The target is a UbiC transcription regulator-associated domain-containing protein from unclassified Syntrophobacterales.

Target sequence: MKAQGLEVETKLILKEIIEPDEEITAALKLTKPVRALKIQRLRIVKGEPMALQTAFMPANLCENLMKEDLESQSLNRLFQEQCNIRLSRSEIWIEAPIISKKEKKLLGNPRVPLFLAVVGVTFDQDDKPVRFSRGIFRGDRVRLKISDSSVFELDYSSLLG

Starting minibinder: MPNENEVVIEKMDVTYKGGVLTINALVLLRGRRWTVELEFPTDDESEEEEPISEKQYEVLRDFFLDIVDPVLFHLDYLRQ

This is the structural model for those sequences.
């Protein structure tokens, strides 16, 4: 047994098939019967809740995920591998959300009540929506930086060549 | 090519120092590479780096992908 310095864990809060609200129903273009698989996971670093990540998907598309261990496996990998879905694009937005009492409690009732949400809809190759995602982060506990590295594709090809 | 529509982490470095968890990754989507950095400050001000177990690395990989996957699919689509 080795000493561990950093504690990182995921807690599965919810995994169930539900009838979602109007926003989710519209975003996923659900038809009768209106049912979605809802998965909610809490990310904890060094004992502090950092993120609450919720995903919805059409129930008839991905019921195989009900059987999987979502505390130690990538939801994204399982989604593509187990649901046989070829993803095409996403639409995302970033907001300062209004969060519920339940969400705030799950995030540890932080002293600084600032939150960041990354929300998105992901589509398959036929442009059908297959996943609605809402990641809520403590706003004092996250920074995301993305840079486009495509300029170097030509350089690495000639260096290896 | 079945996994060409998958966000693939080519390299991921995880450090925890000074109470900040940092994930630096080189990510591939449809032949295009992206550099992504996530920082998660905590109240802990440890100056020592803490080791990351293989299990913890996989949890962080999943966490990272849940955040980044839809963003990269969006950015890749806008490039088209």
């Amino acid at each position: 047994m080795k000493a561990q310095g950093l504690e990182v864990e995921t807690k599965l809060i919810l995994k169930e098939i539900i009838e979602p609200d109007e926003e989710i129903t519209a975003a996923l273009k659900l038809t009768k019967p209106v049912r979605a698989l809802k998965i909610q996971r809490l990310r904890i670093v060094k004992g502090e809740p950092m993120a609450l990540q919720t995903a919805f998907m059409p129930a008839n598309l991905c019921e195989n995920l009900m059987k999987e261990d979502l505390e130690s496996q990538s939801l994204n990998r399982l989604f593509q591998e187990q649901c046989n879905i070829r993803l095409s694009r996403s639409e995302i937005w970033i907001e300062a959300p209004i969060i519920s009492k339940k969400e705030k409690k799950l995030l540890g009732n932080p002293r600084v009540p600032l939150f960041l949400a990354v929300v998105g809809v992901t589509f398959d190759q036929d442009d059908k929506p297959v996943r609605f995602s809402r990641g809520i982060f403590r706003g004092d506990r996250v920074r995301l930086k993305i840079s486009d590295s495509s300029v170097f594709e030509l350089d690495y090809s000639s260096l290896l060549g | 090519m079945p996994n060409e529509n998958e966000v693939v982490i080519e390299k991921m470095d995880v450090t925890y120092k000074g109470g900040v968890l940092t994930i630096n990754a080189l990510v591939l989507l449809r032949g295009r590479r992206w550099t992504v950095e996530l920082e998660f400050p905590t109240d802990d001000e440890s100056e020592e780096e803490e080791p990351i177990s293989e299990k913890q690395y996989e949890v962080l990989r999943d966490f990272f992908l849940d955040i980044v996957d839809p963003v990269l699919f969006h950015l890749d689509y806008l490039r088209q």

All structures here are models, and whether a mutation strengthens, weakens or maintains binding is computed rather than measured.

The first step makes E37Q and V71T in the binder, and predicted binding is weaker. In the starting design, E37 pairs its backbone with the target's K145, and V71 rests against the target's I146. Threonine may be too polar for that spot, but the mutant has no reliable pose to inspect. The starting design remains the parent.

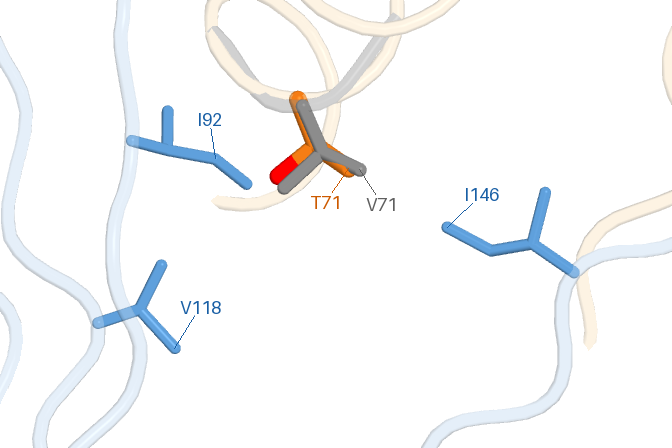
V71T beside the target's I92, V118 and I146, with the old side chain gray, the new one orange and target residues blue. In every panel, a dashed line is a polar contact in that particular model; only those that persist from model to model count as bonds in the text.

Next come D43S and D69E, and predicted binding is much stronger. The binder's loop residue D43 formed a salt bridge with the target's R141 but sat near its negatively charged E48. Serine hydrogen-bonds to E48 instead, plausibly relieving repulsion. On the binder's helix, E69 trades a salt bridge with the target's R131 for a hydrogen bond to its N76. Both mutations are carried forward.

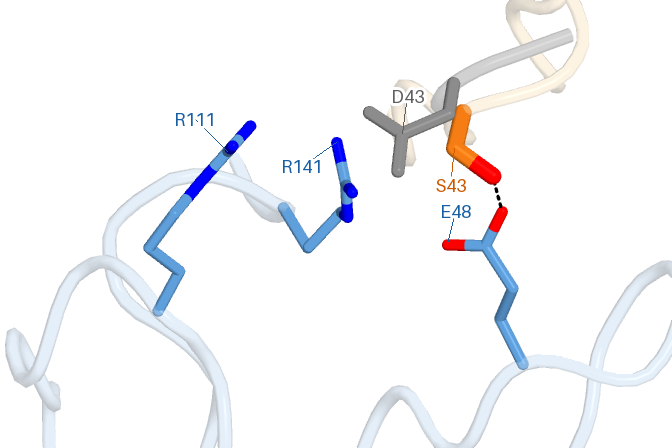
D43S with the target's E48 and R141.

R32I with R33E is computed to be unfavorable. Both lie in the binder's third strand, which pairs with the target. Position 32 makes little contact either way, while E33 keeps the backbone pairing with the target's S149 but loses S150, perhaps fraying this end. The parent stays.

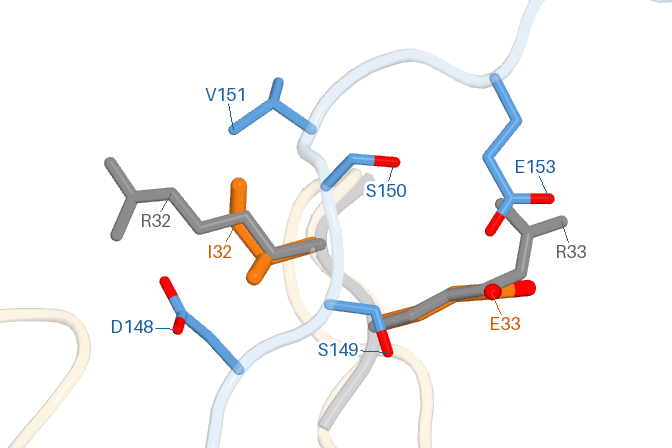
R32I and R33E near the target's D148, S149 and S150.

L21H and E39R are predicted to be strongly deleterious, and are dropped. The parent's L21 leans on the target's V45, and its E39 lies against the target's R143. Losing a hydrophobic contact or putting two arginines together could each hurt, though no trustworthy pose emerges to say which.

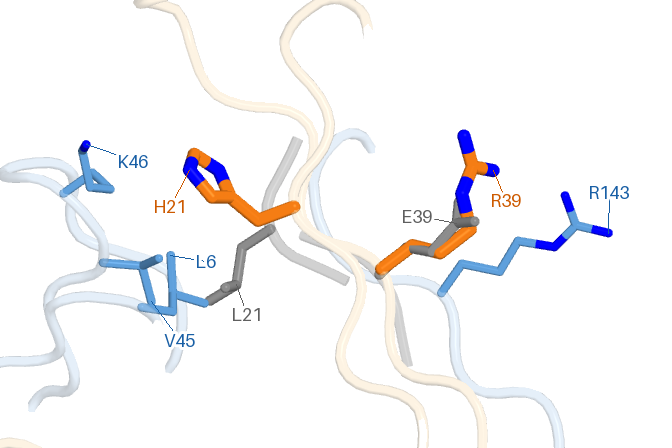
L21H and E39R with the target's V45 and R143.

With F40W and R79N, predicted binding falls sharply. The larger ring on the binder's third strand still meets the target's M50 and V142, but exchanges F137 for R141. At the helix end, N79 gives up a salt bridge to the target's D148. Either could be responsible, and neither is kept.

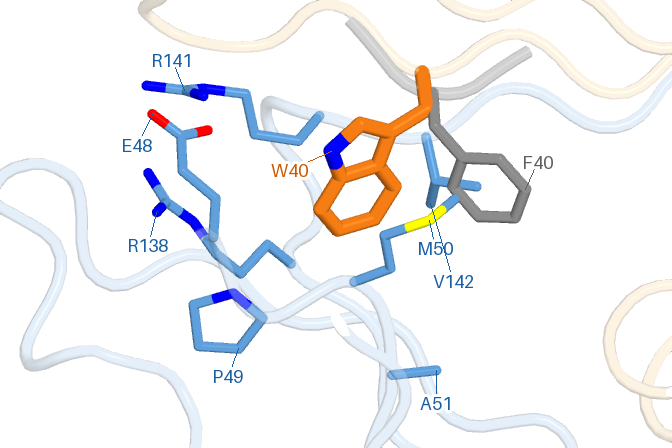
F40W among the target's M50, R141 and V142.

The step to R30M and V59L gives weaker predicted binding. Methionine cannot reproduce the hydrogen bond from the binder's loop residue R30 to the backbone of the target's S88. On the helix, leucine meets the target's V8 just as valine did. The parent is unchanged.

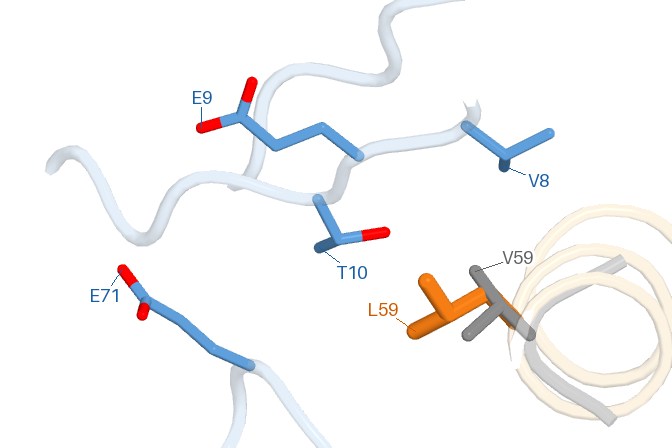
V59L beside the target's V8 and E9.

Pairing R30Q with I67F is computed to be highly unfavorable. The binder's Q30 loses hold of the target's S88. Its helix residue F67 reaches beyond the target's F137 to V118 and L144, but extra contact need not mean better fit, and the ring may crowd this patch. Both are discarded.

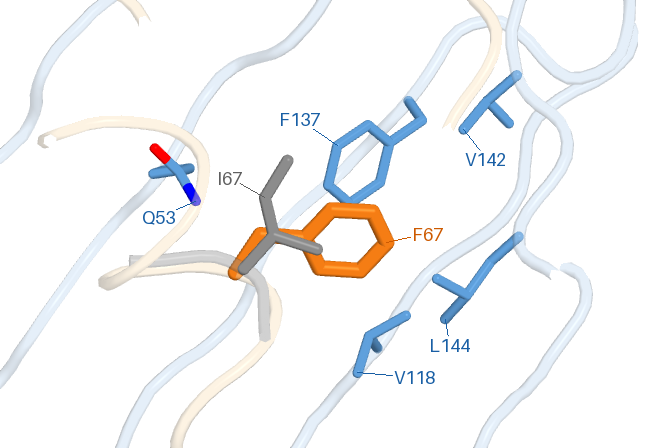
I67F with the target's V118, F137 and L144.

Y16Q and R33A leave predicted binding far weaker and are set aside. In the binder's first strand, glutamine still touches the target's L6, but hydrogen-bonds to its K46 where the tyrosine rested against it. The salt bridge from the binder's E50 to that lysine disappears. Like glutamate before it, A33 loses the pairing with the target's S150.

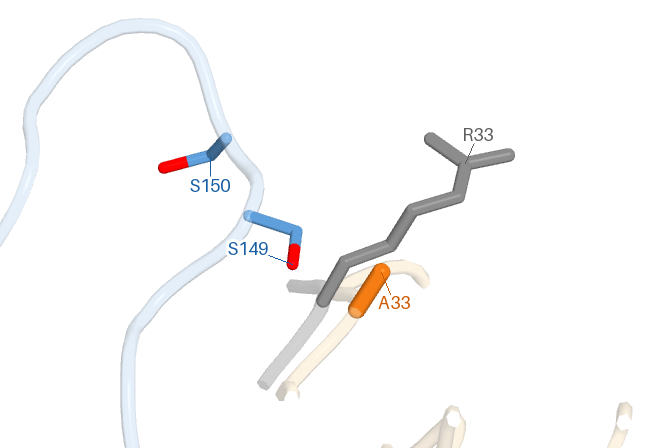
R33A near the target's S149 and S150.

D66Y plus Y77Q, both on the binder's helix, is predicted to be very deleterious. D66 formed salt bridges with the target's R41 and R43, and tyrosine replaces these with packing against its L75 and S133. Q77 still touches the target's R89. Leaving the arginines without this partner is a likely cost, and the parent stands.

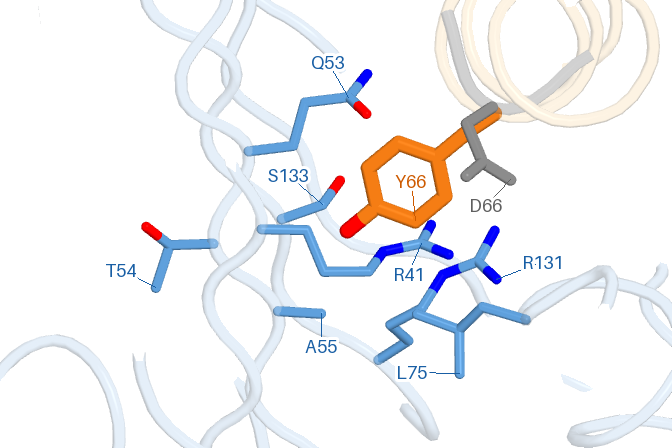
D66Y among the target's R41, Q53, L75 and S133.

R30Q returns, now with E50Q, and predicted binding is weaker. The binder's Q30 again finds no steady partner. Its loop residue Q50 swaps a salt bridge with the target's K46 for a hydrogen bond to the backbone of its L6, possibly a poor trade. Neither mutation is retained.

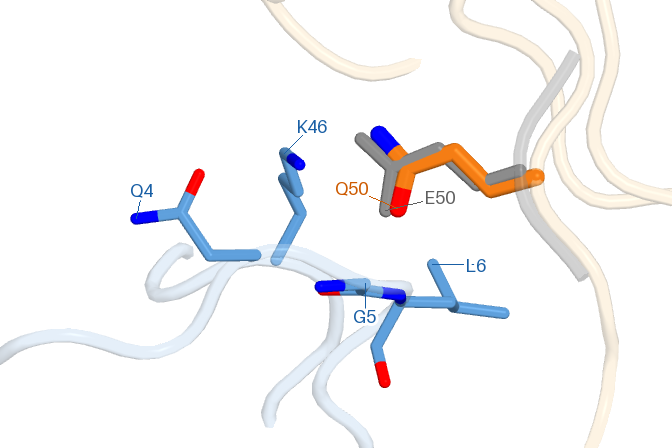
E50Q with the target's L6 and K46.

T35D and V71I are computed to be favorable, and the pair joins the parent. The binder's D35 keeps its strand pairing with the target's S147, though it loses hydrogen bonds to S149. On the helix, I71 reaches the target's V118 as well as I146. Fuller hydrophobic packing is a plausible source of the gain, and fits the poorer result with threonine there.

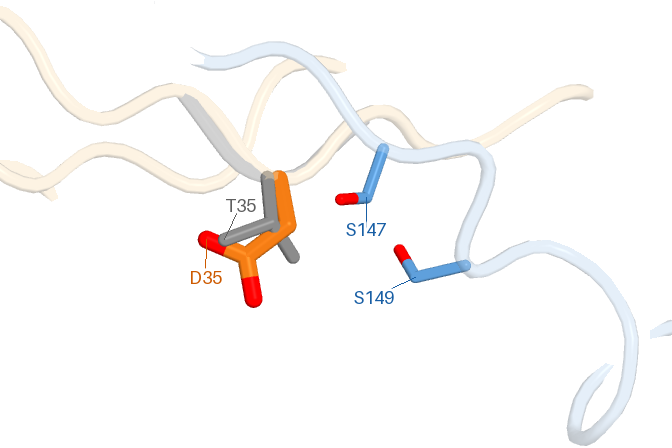
T35D beside the target's S147 and S149.

E37K with F63L is predicted to be neutral, so the parent stays. The binder's position 37 pairs with the target's K145 through its backbone, which survives the charge reversal. On the helix, leucine keeps contact with the target's R43 but not A51 or Q53, and the binder's D62 loses its salt bridges. The contacts do not explain why this costs so little.

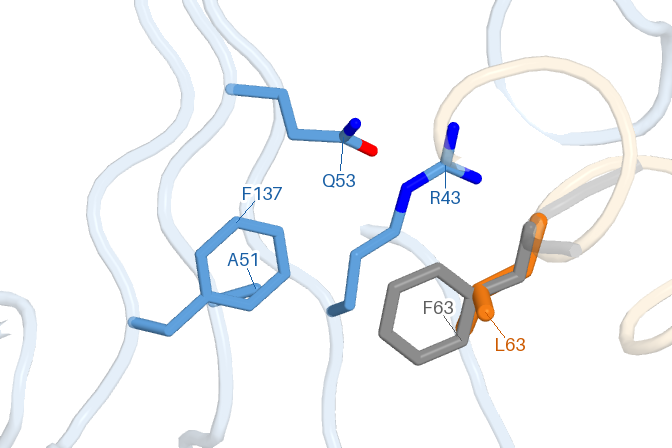
F63L with the target's R43, A51 and Q53.

After F40G and I67L, predicted binding is much weaker. Glycine removes the binder's ring from the target's M50 and V142, probably leaving a gap and loosening the strand. L67 adds the target's L144 to its contact with F137, yet the pair is rejected.

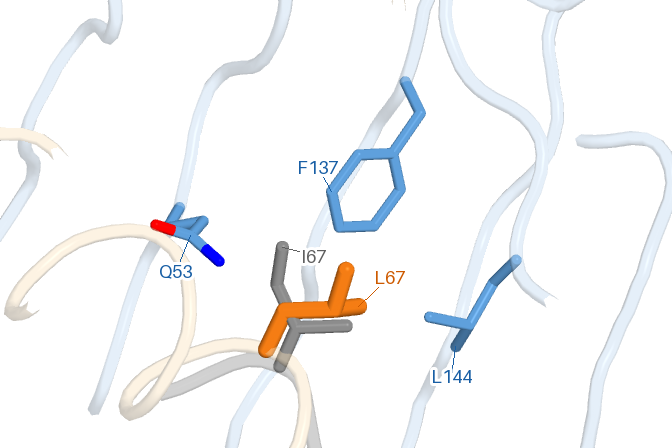
I67L near the target's F137 and L144.

Y16A and F63M are computed to be unfavorable and are not kept. The binder's A16 retains the target's L6 but no longer reaches K46. Its M63 loses the same contacts that leucine did in a neutral step, which suggests, without proving, that the missing tyrosine matters more.

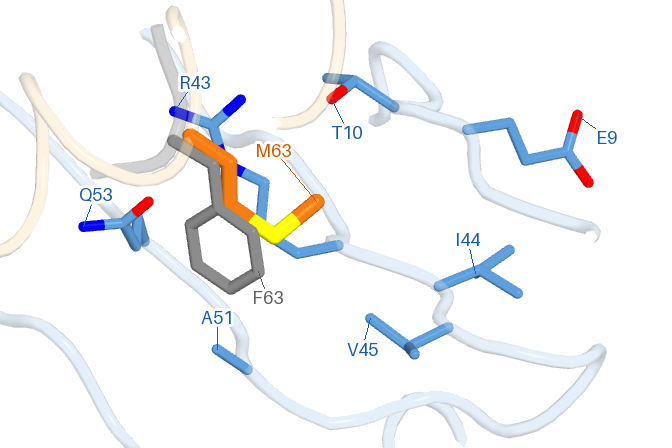
F63M with the target's R43, A51 and Q53.

Predicted binding is about the same with E37T and D62G, and the parent holds. The binder's T37 preserves the backbone pairing with the target's K145. Glycine on the helix gives up salt bridges to the target's R41 and R43 and hydrogen bonds to its S74 and L75. Despite all these contacts, the aspartate appears dispensable.

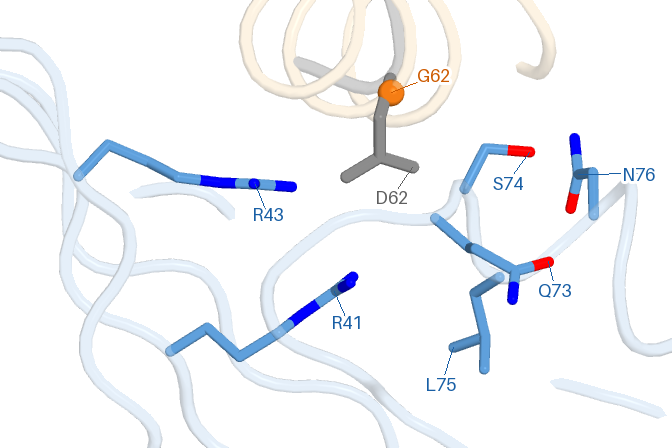
D62G near the target's R41, R43, S74 and L75.

The R33Y and D44R step is predicted to be deleterious, and is dropped. The binder's Y33 still pairs with the target's S149 but loses a hydrogen bond to S150 and a salt bridge to E153. Its loop residue R44 brings a positive charge against the target's K46, where repulsion is likely.

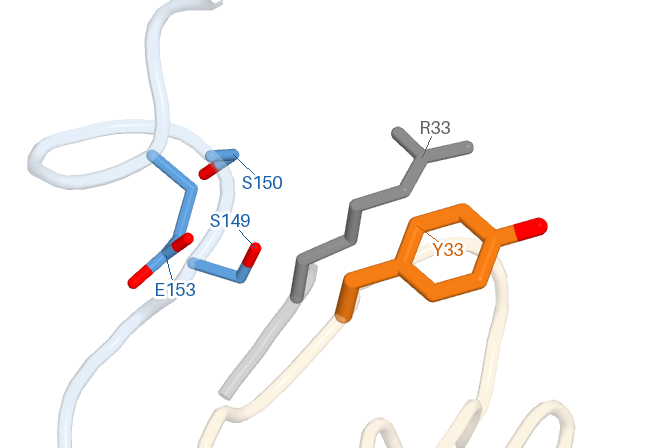
R33Y with the target's S149, S150 and E153.

P41I and D62N make predicted binding stronger, and both are carried forward. Proline has no backbone NH to donate, whereas the binder's I41 pairs with the backbone of the target's R141 and also touches R143, probably securing the strand's end. The binder's N62 leaves the target's R41 and R43 and hydrogen-bonds to the backbone of its S72 and S74. The gain cannot be divided between them.

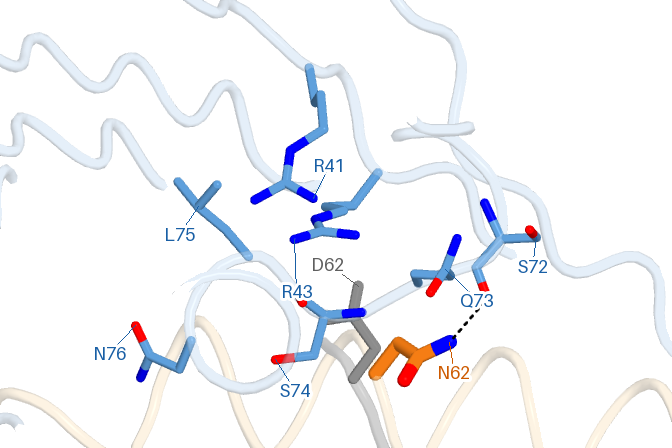
D62N with the target's R41, R43, S72 and S74.

E54P and K55E are predicted to be neutral and are not adopted. These binder helix positions have no lasting contact with the target before or after, which may explain the tolerance.

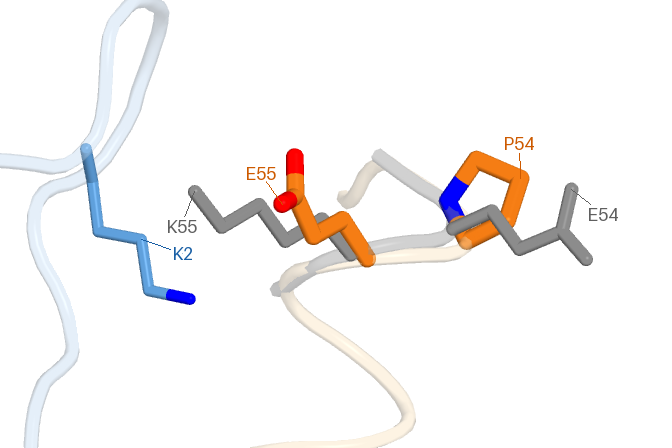
E54P and K55E with the target's K2.

The best design carries T35D, P41I, D43S, D62N, D69E and V71I. Its interface is modelled with confidence, and its predicted binding is far stronger than at the start.

Final sequence: MPNENEVVIEKMDVTYKGGVLTINALVLLRGRRWDVELEFITSDESEEEEPISEKQYEVLRNFFLDIVEPILFHLDYLRQ

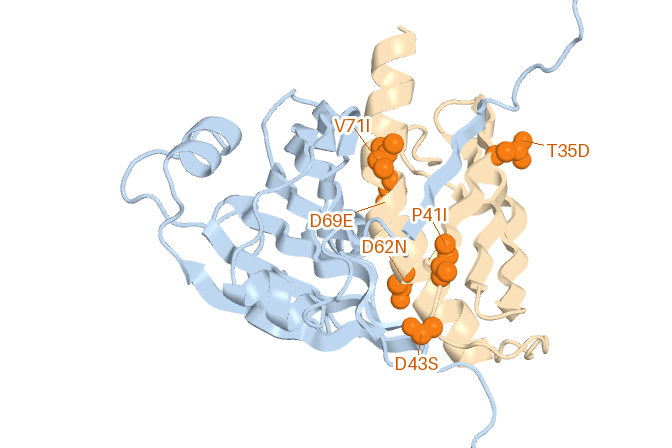
The final complex, with the target pale blue, the binder pale orange and side chains that differ from the start as orange spheres.

Since mutations came in pairs, single-position preferences remain inferences. The predictions favor a binder whose residues 33 to 41 pair along the target's R141 to S150, with a backbone donor at 41 and some freedom of side chain at 37. They favor well-fitted hydrophobic residues: the binder's F40 against the target's M50 and V142, I67 against its F137, and I71 against its V118 and I146. The binder's Y16 and L21 are worth keeping near the target's L6 and V45.

Among polar positions, the predictions favor an acid at binder position 66 for the target's R41 and R43, while 62 can be neutral. They also favor serine at 43 beside the target's E48, glutamate at 69 near its N76, glutamate at 50 for its K46, and the binder's arginines at 30, 33 and 79. They disfavor like charges facing the target's K46, E48 or R143, polar replacements in hydrophobic patches, and enlarging or removing the binder's ring at 40.